Mutating a nanobody against an Amycolatopsis STAS domain

The target was a STAS domain-containing protein from an unclassified Amycolatopsis, possibly just one domain of it. The site combined a strand running from Glu90 to Phe95, the loop before it, and neighbouring helices bearing hydrophobic and charged side chains. All structures and binding outcomes here were computed, and none was measured.

Target sequence: MARSFKNIDTSGRSSLAVETRHPRPGQALVMVGGEVDLATAPRLADEVNALCRTPHHSVVVDLSGVNFLSVRGIAVLLSLQRHCREASTELSLIFSPAVRRILERLDSSEFFATSELLRPAPMRTGPSCRA

Starting nanobody: QVQLQESGGGLVQAGESLRLSCAASGGTSSIDSMGWFRQAPGKEREFVASIARFFRPTYAMDFVKGRFTISRDNSKNTLYLQMNSLKPEDTAVYYCAATSPFTIRMNPDLVDYWGQGTQVTVSS

Here is the predicted structure of the unmutated complex.
């Protein structure tokens, strides 16, 4: 007996809400709620990619309403982190308790084997911070 | 309540090295990033470098590139700043900082907890 895609999509476990606001010029606030799983992570990726197309000095991603975060969802957040690092953008990620527990478990596994080699910050020689 | 205690500051000659430590205690399970700021006399406190708890990304400002290395020991809740090739312009009070959010580049207004600071003086 095959399961319908519609049954998966109507599950409360698959719902995701993403809202992006710009409270000030150069500032973005991304509010995320529900579950970031294999089915919904592409929607988060689309919002993040759209965000990265314009310059910001500050980005906040509020995940306090997220009750599940998949490895694919983590990959989306890591891509945002790399973008912000290269662009010298202030980035803050606010984790829910459920997300924090997931990250703690992954951080203690070999999947996220920590490099004690401190990676040098990307070289930022551009004039964006200087006259 | 989180408490941050810096140590390792002192007087050194230009070109020498120092290692700063910051021991975190209290309710540290909610701290997702730590970092260092510095403040020279008559200047505003400026961000130096940070490291996040998860994924361990680091960020360092260009003025310390290749000279300062930030790291953390998860088992001891201790943050380190290895400062090599020190210059007189590195003279400042260095502050440990912690944020509840995961942050890459810290703004001082977002810092939830500050240490009391440790003096670093680099003579020429």
């Amino acid at each position: 007996m095959a399961r319908s895609f519609k049954n998966i999509d109507t599950s409360g476990r698959s719902s995701l809400a993403v809202e992006t606001r710009h409270p000030r010029p150069g500032q973005a606030l991304v509010m995320v709620g529900g579950e970031v799983d294999l089915a919904t992570a592409p929607r988060l990726a689309d919002e993040v990619n759209a965000l990265c197309r314009t310059p910001h000095h500050s980005v906040v991603v509020d995940l306090s309403g997220v009750n599940f975060l998949s490895v694919r969802g983590i990959a989306v957040l890591l891509s945002l982190q790399r973008h912000c690092r290269e662009a010298s953008t202030e980035l803050s990620l606010i984790f829910s308790p459920a997300v924090r527990r997931i990250l703690e478990r992954l951080d203690s596994s070999e999947f996220f084997a920590t490099s004690e080699l401190l990676r040098p910050a990307p070289m930022r020689t551009g004039p964006s911070c200087r006259a | 309540q989180v408490q941050l205690q810096e140590s390792g500051g002192g007087l050194v000659q230009a070109g020498e090295s120092l290692r700063l430590s910051c021991a975190a205690s209290g309710g540290t399970s909610s701290i997702d990033s730590m970092g260092w700021f510095r403040q020279a006399p008559g200047k505003e406190r400026e961000f130096v470098a940070s490291i996040a708890r998860f994924f361990r990304p680091t960020y360092a400002m260009d003025f310390v590139k290749g000279r300062f290395t930030i790291s953390r020991d998860n088992s001891k809740n201790t943050l380190y700043l290895q400062m090599n090739s020190l210059k007189p312009e590195d003279t400042a009070v260095y502050y440990c900082a912690a944020t509840s959010p995961f942050t890459i580049r810290m703004n001082p207004d977002l810092v939830d907890y500050w240490g009391q600071g440790t003096q670093v003086t680099v003579s020429s």

Numbering is sequential along each chain and follows no antibody scheme. The nanobody's CDR3 paired with the target strand, while CDR2 lay mainly against the helices. Each mutant was made from, and compared with, the best design so far, called the reference.

S29Y+F54V+R105L gave a large predicted loss of binding. The binder's Phe54 had rested against target Phe95, Arg100, Leu103, Glu104 and Asp107, its Arg105 had hydrogen-bonded to the Ser88 backbone, and its Ser29 had only grazed Arg100. Removing a ring and a hydrogen-bond donor could both be costly, but the mutant could not be placed reliably and the mutations were not separated.

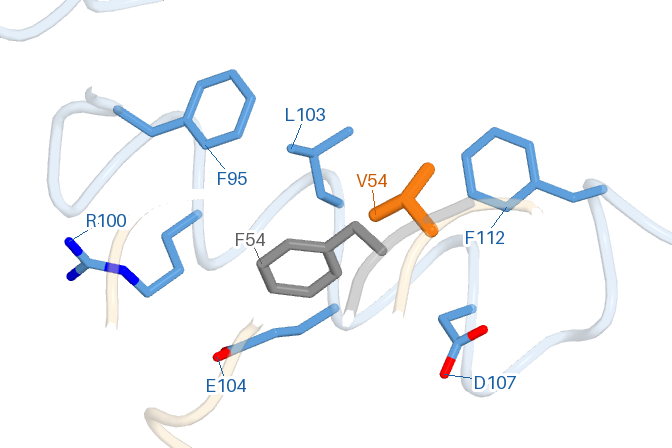
F54V near target Phe95, Leu103 and Glu104, with the old side chain gray, the new one orange and target residues blue. Here and below, any dashes link polar atoms that lie close in one sampled model; the discussion ignores those that don't recur across predictions.

R105K was predicted to strengthen binding and became the reference. In CDR3, lysine kept the hydrogen bond to the target's Ser88 backbone and still lay against Glu90, with less side-chain contact at Ser88. Its smaller charged tip may suit this loop, although no new interaction explained the gain.

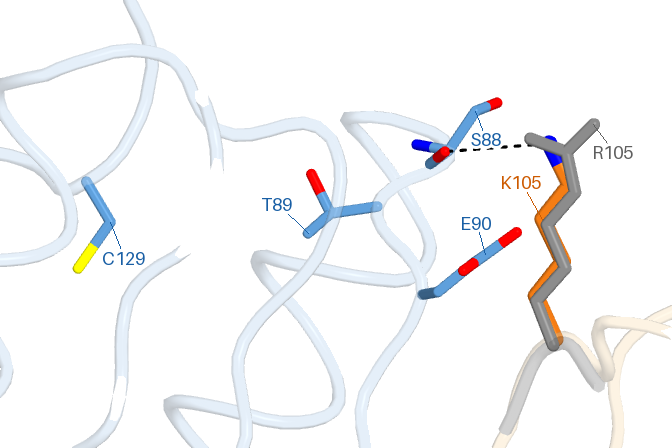
R105K beside target Ser88 and Glu90.

I104V left predicted binding about the same and was not kept. Valine preserved this CDR3 residue's backbone hydrogen bond to target Leu91 and its contacts with Gln81 and Leu91, and also reached Arg85. Both side chains are β-branched and suit a strand, so the extra carbon was apparently dispensable.

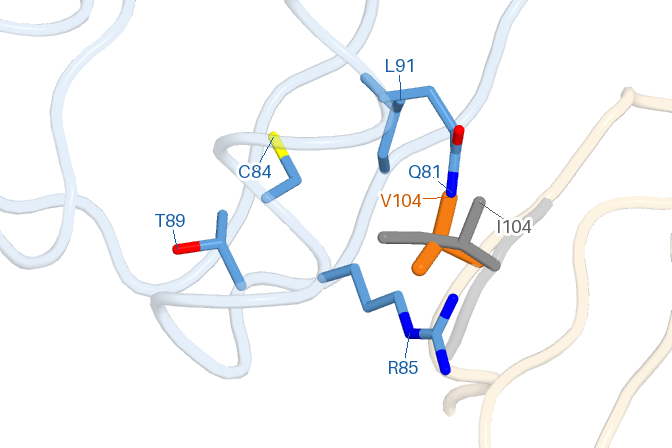
I104V among target Gln81, Arg85 and Leu91.

Y59S was predicted to weaken binding greatly. The CDR2 tyrosine had leaned on target Arg85 and hydrogen-bonded to Ser88, whereas the mutant had no dependable placement. Serine retains a hydroxyl but probably lacks the reach and surface to do either job.

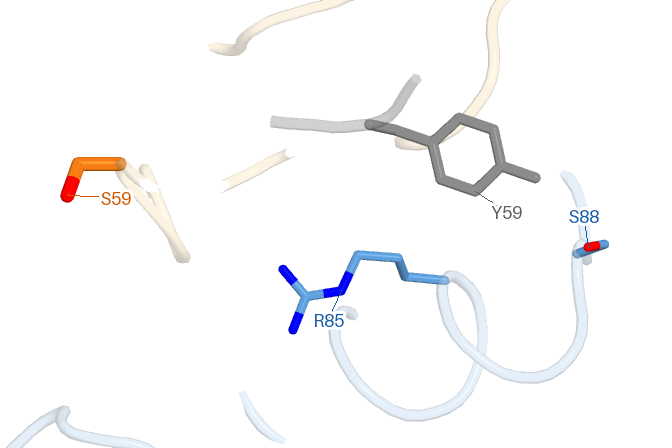
Y59S, laid onto the earlier design's pose, near target Arg85 and Ser88.

F102L+K105R brought a predicted loss. The binder's Leu102 held the backbone bond to target Leu93 and the contact with Phe95 but no longer reached Gln81. Arg105 did not bond to the Ser88 backbone, and hydrogen bonds from binder Phe55 to Asp107 and Tyr59 to Ser88 also went. Since arginine had already ranked below lysine, leucine could not be blamed alone.

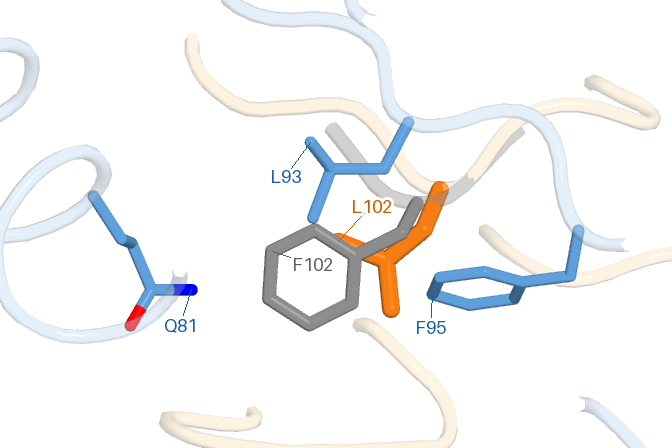
F102L beside target Gln81, Leu93 and Phe95.

P101L+F102W produced a predicted gain, and both mutations were carried forward. In CDR3, Leu101 lay on target Ser92 where proline had met Ile94. Trp102 kept the Leu93 backbone bond and the Phe95 contact, and exchanged Gln81 for Leu91. Binder Thr103 gained hydrogen bonds to Ser92 and the Leu91 backbone, and Arg56 formed a salt bridge with Asp107, though CDR2 lost some other helix contacts. The larger ring may have seated the loop better along the strand, but neither mutation was tested alone.

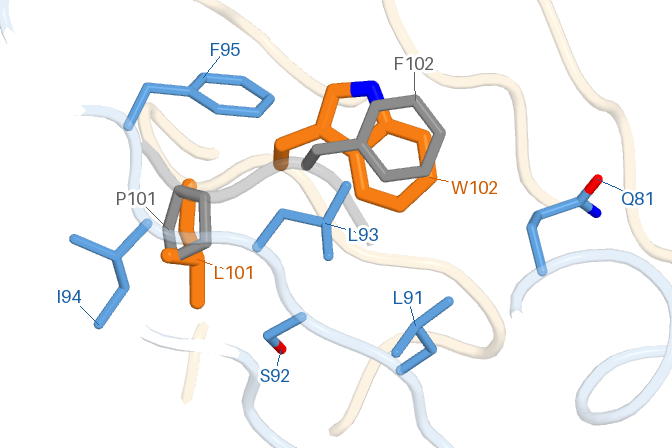
P101L+F102W along the target strand from Leu91 to Phe95.

With F55G, the predicted loss was large. The CDR2 phenylalanine had nestled among target Ile74, Leu78, Leu103 and Phe112, and glycine made no lasting contact. The nanobody shifted, losing the salt bridges from its Arg53 and Arg56, which suggested that burying this ring anchored the whole loop.

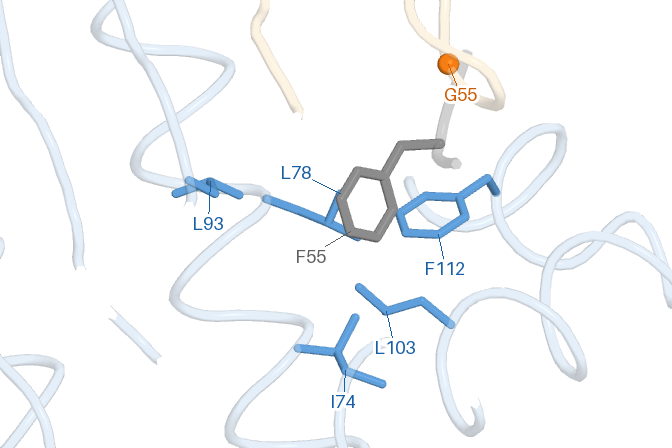
F55G at the pocket formed by target Ile74, Leu78, Leu103 and Phe112.

L101T made no appreciable difference to predicted binding, so leucine stayed. Threonine only brushed target Ser92, while binder Phe55 picked up Leu77. Leucine's contact with the strand therefore seemed to contribute little.

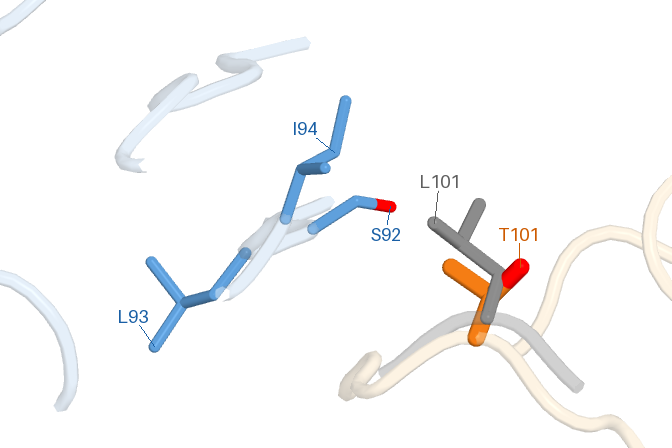
L101T near target Ser92 and Ile94.

P57L+T58V+L110I was predicted to weaken binding. In CDR2, Leu57 still met target Gln81 and Val58 gained a backbone hydrogen bond to Arg85, while Ile110 in CDR3 lost a faint contact with Ser92. Binder Arg56 traded its Asp107 salt bridge for contacts with Phe112 and Ala113, and Tyr59 lost its bond to Ser88. The rearrangement may have cost more than it supplied.

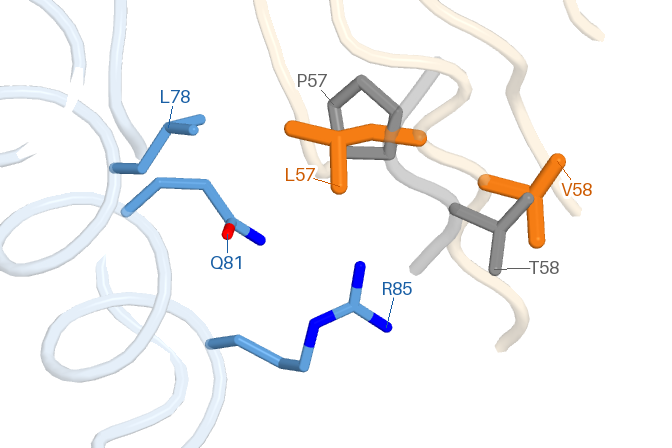
P57L+T58V beside target Gln81 and Arg85.

F55L+R56H+Y59K also came out as a predicted loss. The binder's Leu55 retained target Leu78 and Phe112 but not Ile74 or Leu103, His56 gave up the Asp107 salt bridge, and Lys59 found no stable partner. A less filled pocket and a positive charge near target Arg85 were both plausible causes.

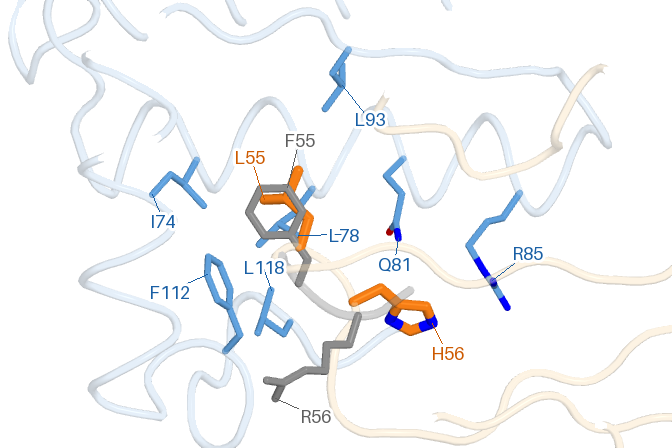
F55L+R56H near target Leu78, Gln81 and Phe112.

For R53H+F55V, binding was predicted to weaken. Histidine dropped the binder's salt bridge to target Glu104 and only skimmed Asp107, and valine kept just Phe112 of the pocket residues. This fitted a need for bulk at binder position 55, though the lost charge may have shared the cost.

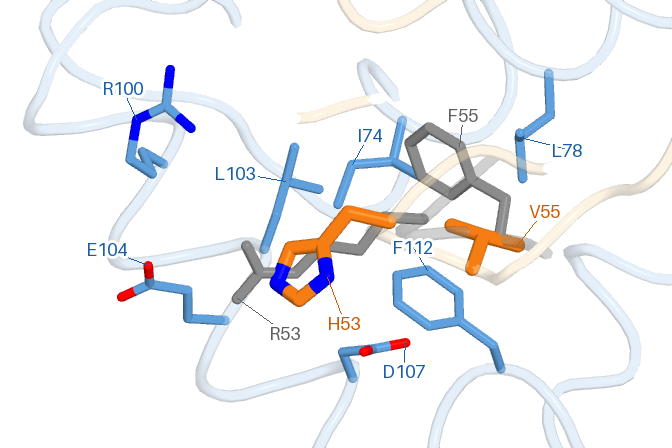
R53H+F55V near target Glu104, Asp107 and Phe112.

Y59H led to a predicted loss. Histidine made only glancing contact with target Arg85 and Ser88. A shorter ring apparently could not both cover the arginine and deliver a hydrogen bond to the serine.

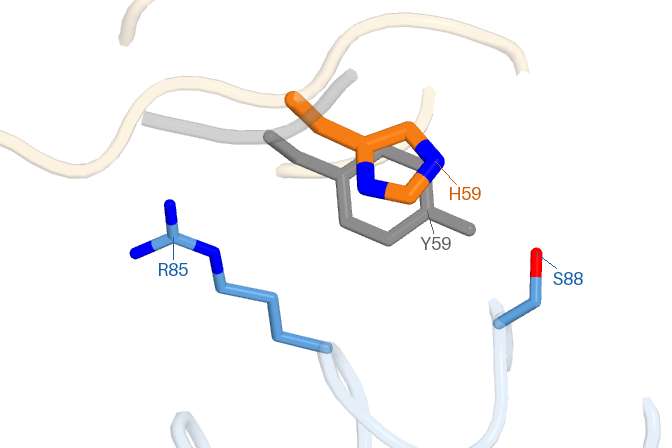
Y59H beside target Arg85 and Ser88.

S30R+R56N+P57A was predicted to strengthen binding and became the reference. Binder position 30, in CDR1, stayed clear of the target, Asn56 lightly touched Phe112 and Leu118, and Ala57 kept the Gln81 contact. Target Asp107 lost Arg56 as its partner but paired with binder Arg53, and Phe55 added contacts with Leu77 and Leu93. CDR2 may have settled better into the pocket, though no single mutation could be credited.

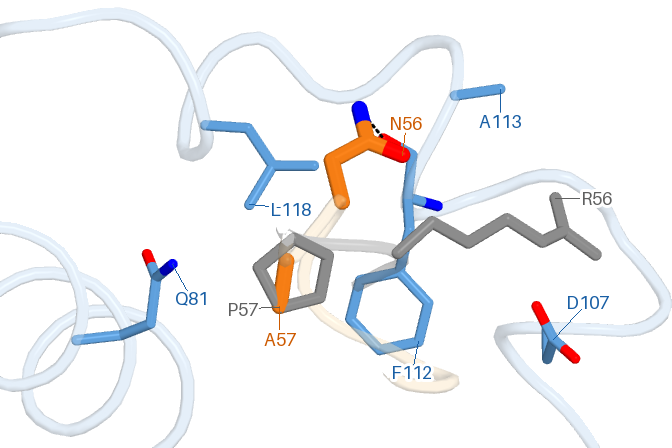
R56N+P57A near target Gln81, Asp107, Phe112 and Leu118.

Predicted binding was essentially unchanged by R53K, which was not adopted. Like arginine, the binder's lysine sat near the positive target Arg100 and paired with Glu104, but it missed Asp107. A positive charge reaching Glu104 seemed sufficient.

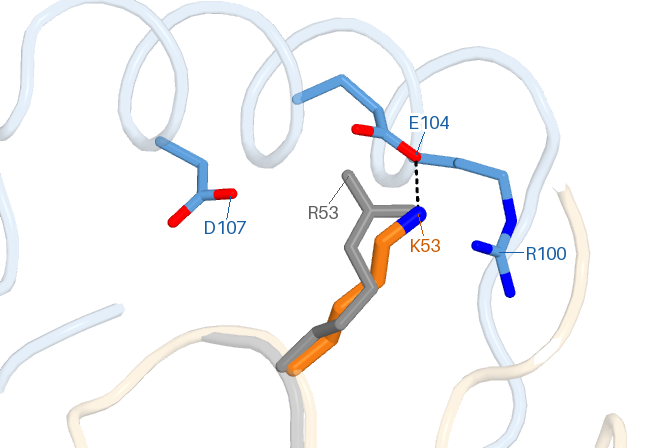
R53K among target Arg100, Glu104 and Asp107.

Y59E was predicted to weaken binding. Glutamate formed a salt bridge with target Arg85 but lost Ser88, and binder Phe55 slipped off Leu77. An exposed ion pair was presumably a poor exchange for tyrosine's ring and hydroxyl.

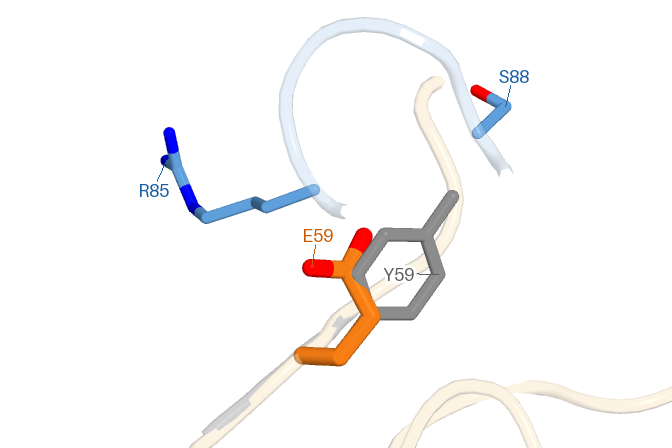
Y59E beside target Arg85 and Ser88.

R53G+Y59V+T103I caused a large predicted loss. The complex could not be modelled with any certainty. The binder had given up the charge facing target Glu104 and Asp107, the tyrosine spanning Arg85 and Ser88, and the threonine hydroxyl beside Leu91 and Ser92. Given the other results at position 59, losing tyrosine might have been enough.

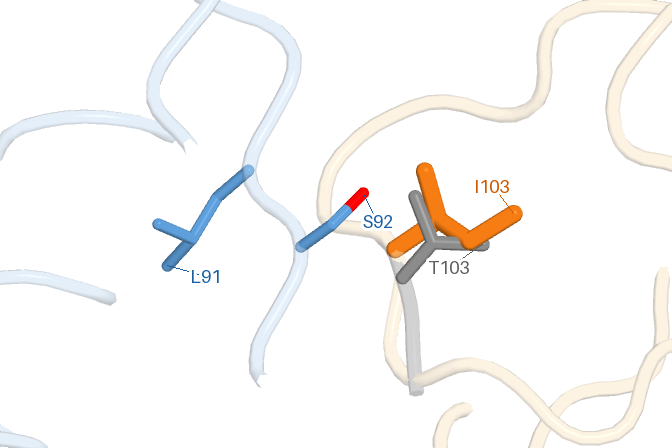
T103I, laid onto the earlier design's pose, near target Leu91 and Ser92.

L101Y+N107H resulted in a predicted loss. In CDR3, Tyr101 lost touch with target Ser92, and His107 stayed against Glu90 without asparagine's hydrogen bond. Because threonine had been tolerated at 101, that bond was a reasonable suspect, but tyrosine's bulk could not be excluded.

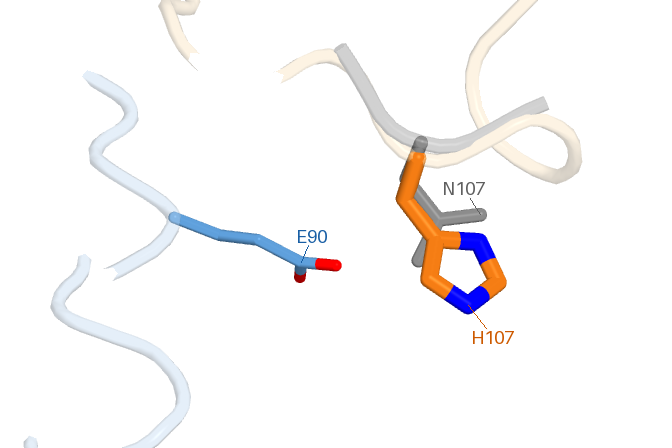
N107H beside target Glu90.

The best design overall carried S30R+R56N+P57A+P101L+F102W+R105K. It had a confidently modelled interface and a large predicted gain in binding over the start.

Final nanobody: QVQLQESGGGLVQAGESLRLSCAASGGTSRIDSMGWFRQAPGKEREFVASIARFFNATYAMDFVKGRFTISRDNSKNTLYLQMNSLKPEDTAVYYCAATSLWTIKMNPDLVDYWGQGTQVTVSS

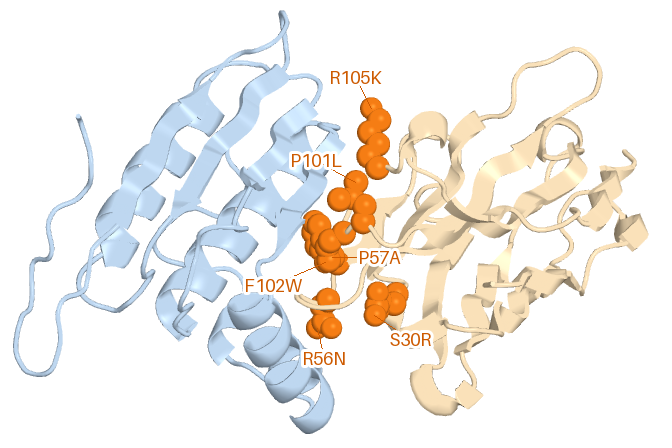
The final complex, with the target pale blue, the nanobody pale orange and side chains that differ from the start as orange spheres.

For this target, the predictions favored a binder that paired with the strand and filled the adjoining hydrophobic pocket. In CDR3, that meant backbone bonds from positions 102 and 104 to target Leu93 and Leu91, with a large aromatic at 102 and either isoleucine or valine at 104. The best design also used Thr103 to bond with target Ser92, lysine rather than arginine at 105 for the Ser88 backbone, and Asn107 for Glu90.

In CDR2, the predictions favored phenylalanine at 55 among target Ile74, Leu77, Leu103 and Phe112, tyrosine at 59 across Arg85 and Ser88, and arginine or lysine at 53 facing Glu104. Binder Phe54, against target Phe95 and Leu103, and Asp32, paired with Arg100, completed the interface, though neither was tested alone. The changes to avoid were shrinking Phe55 and replacing Tyr59, since every mutant that did either was predicted to bind more weakly, even one that gained a salt bridge.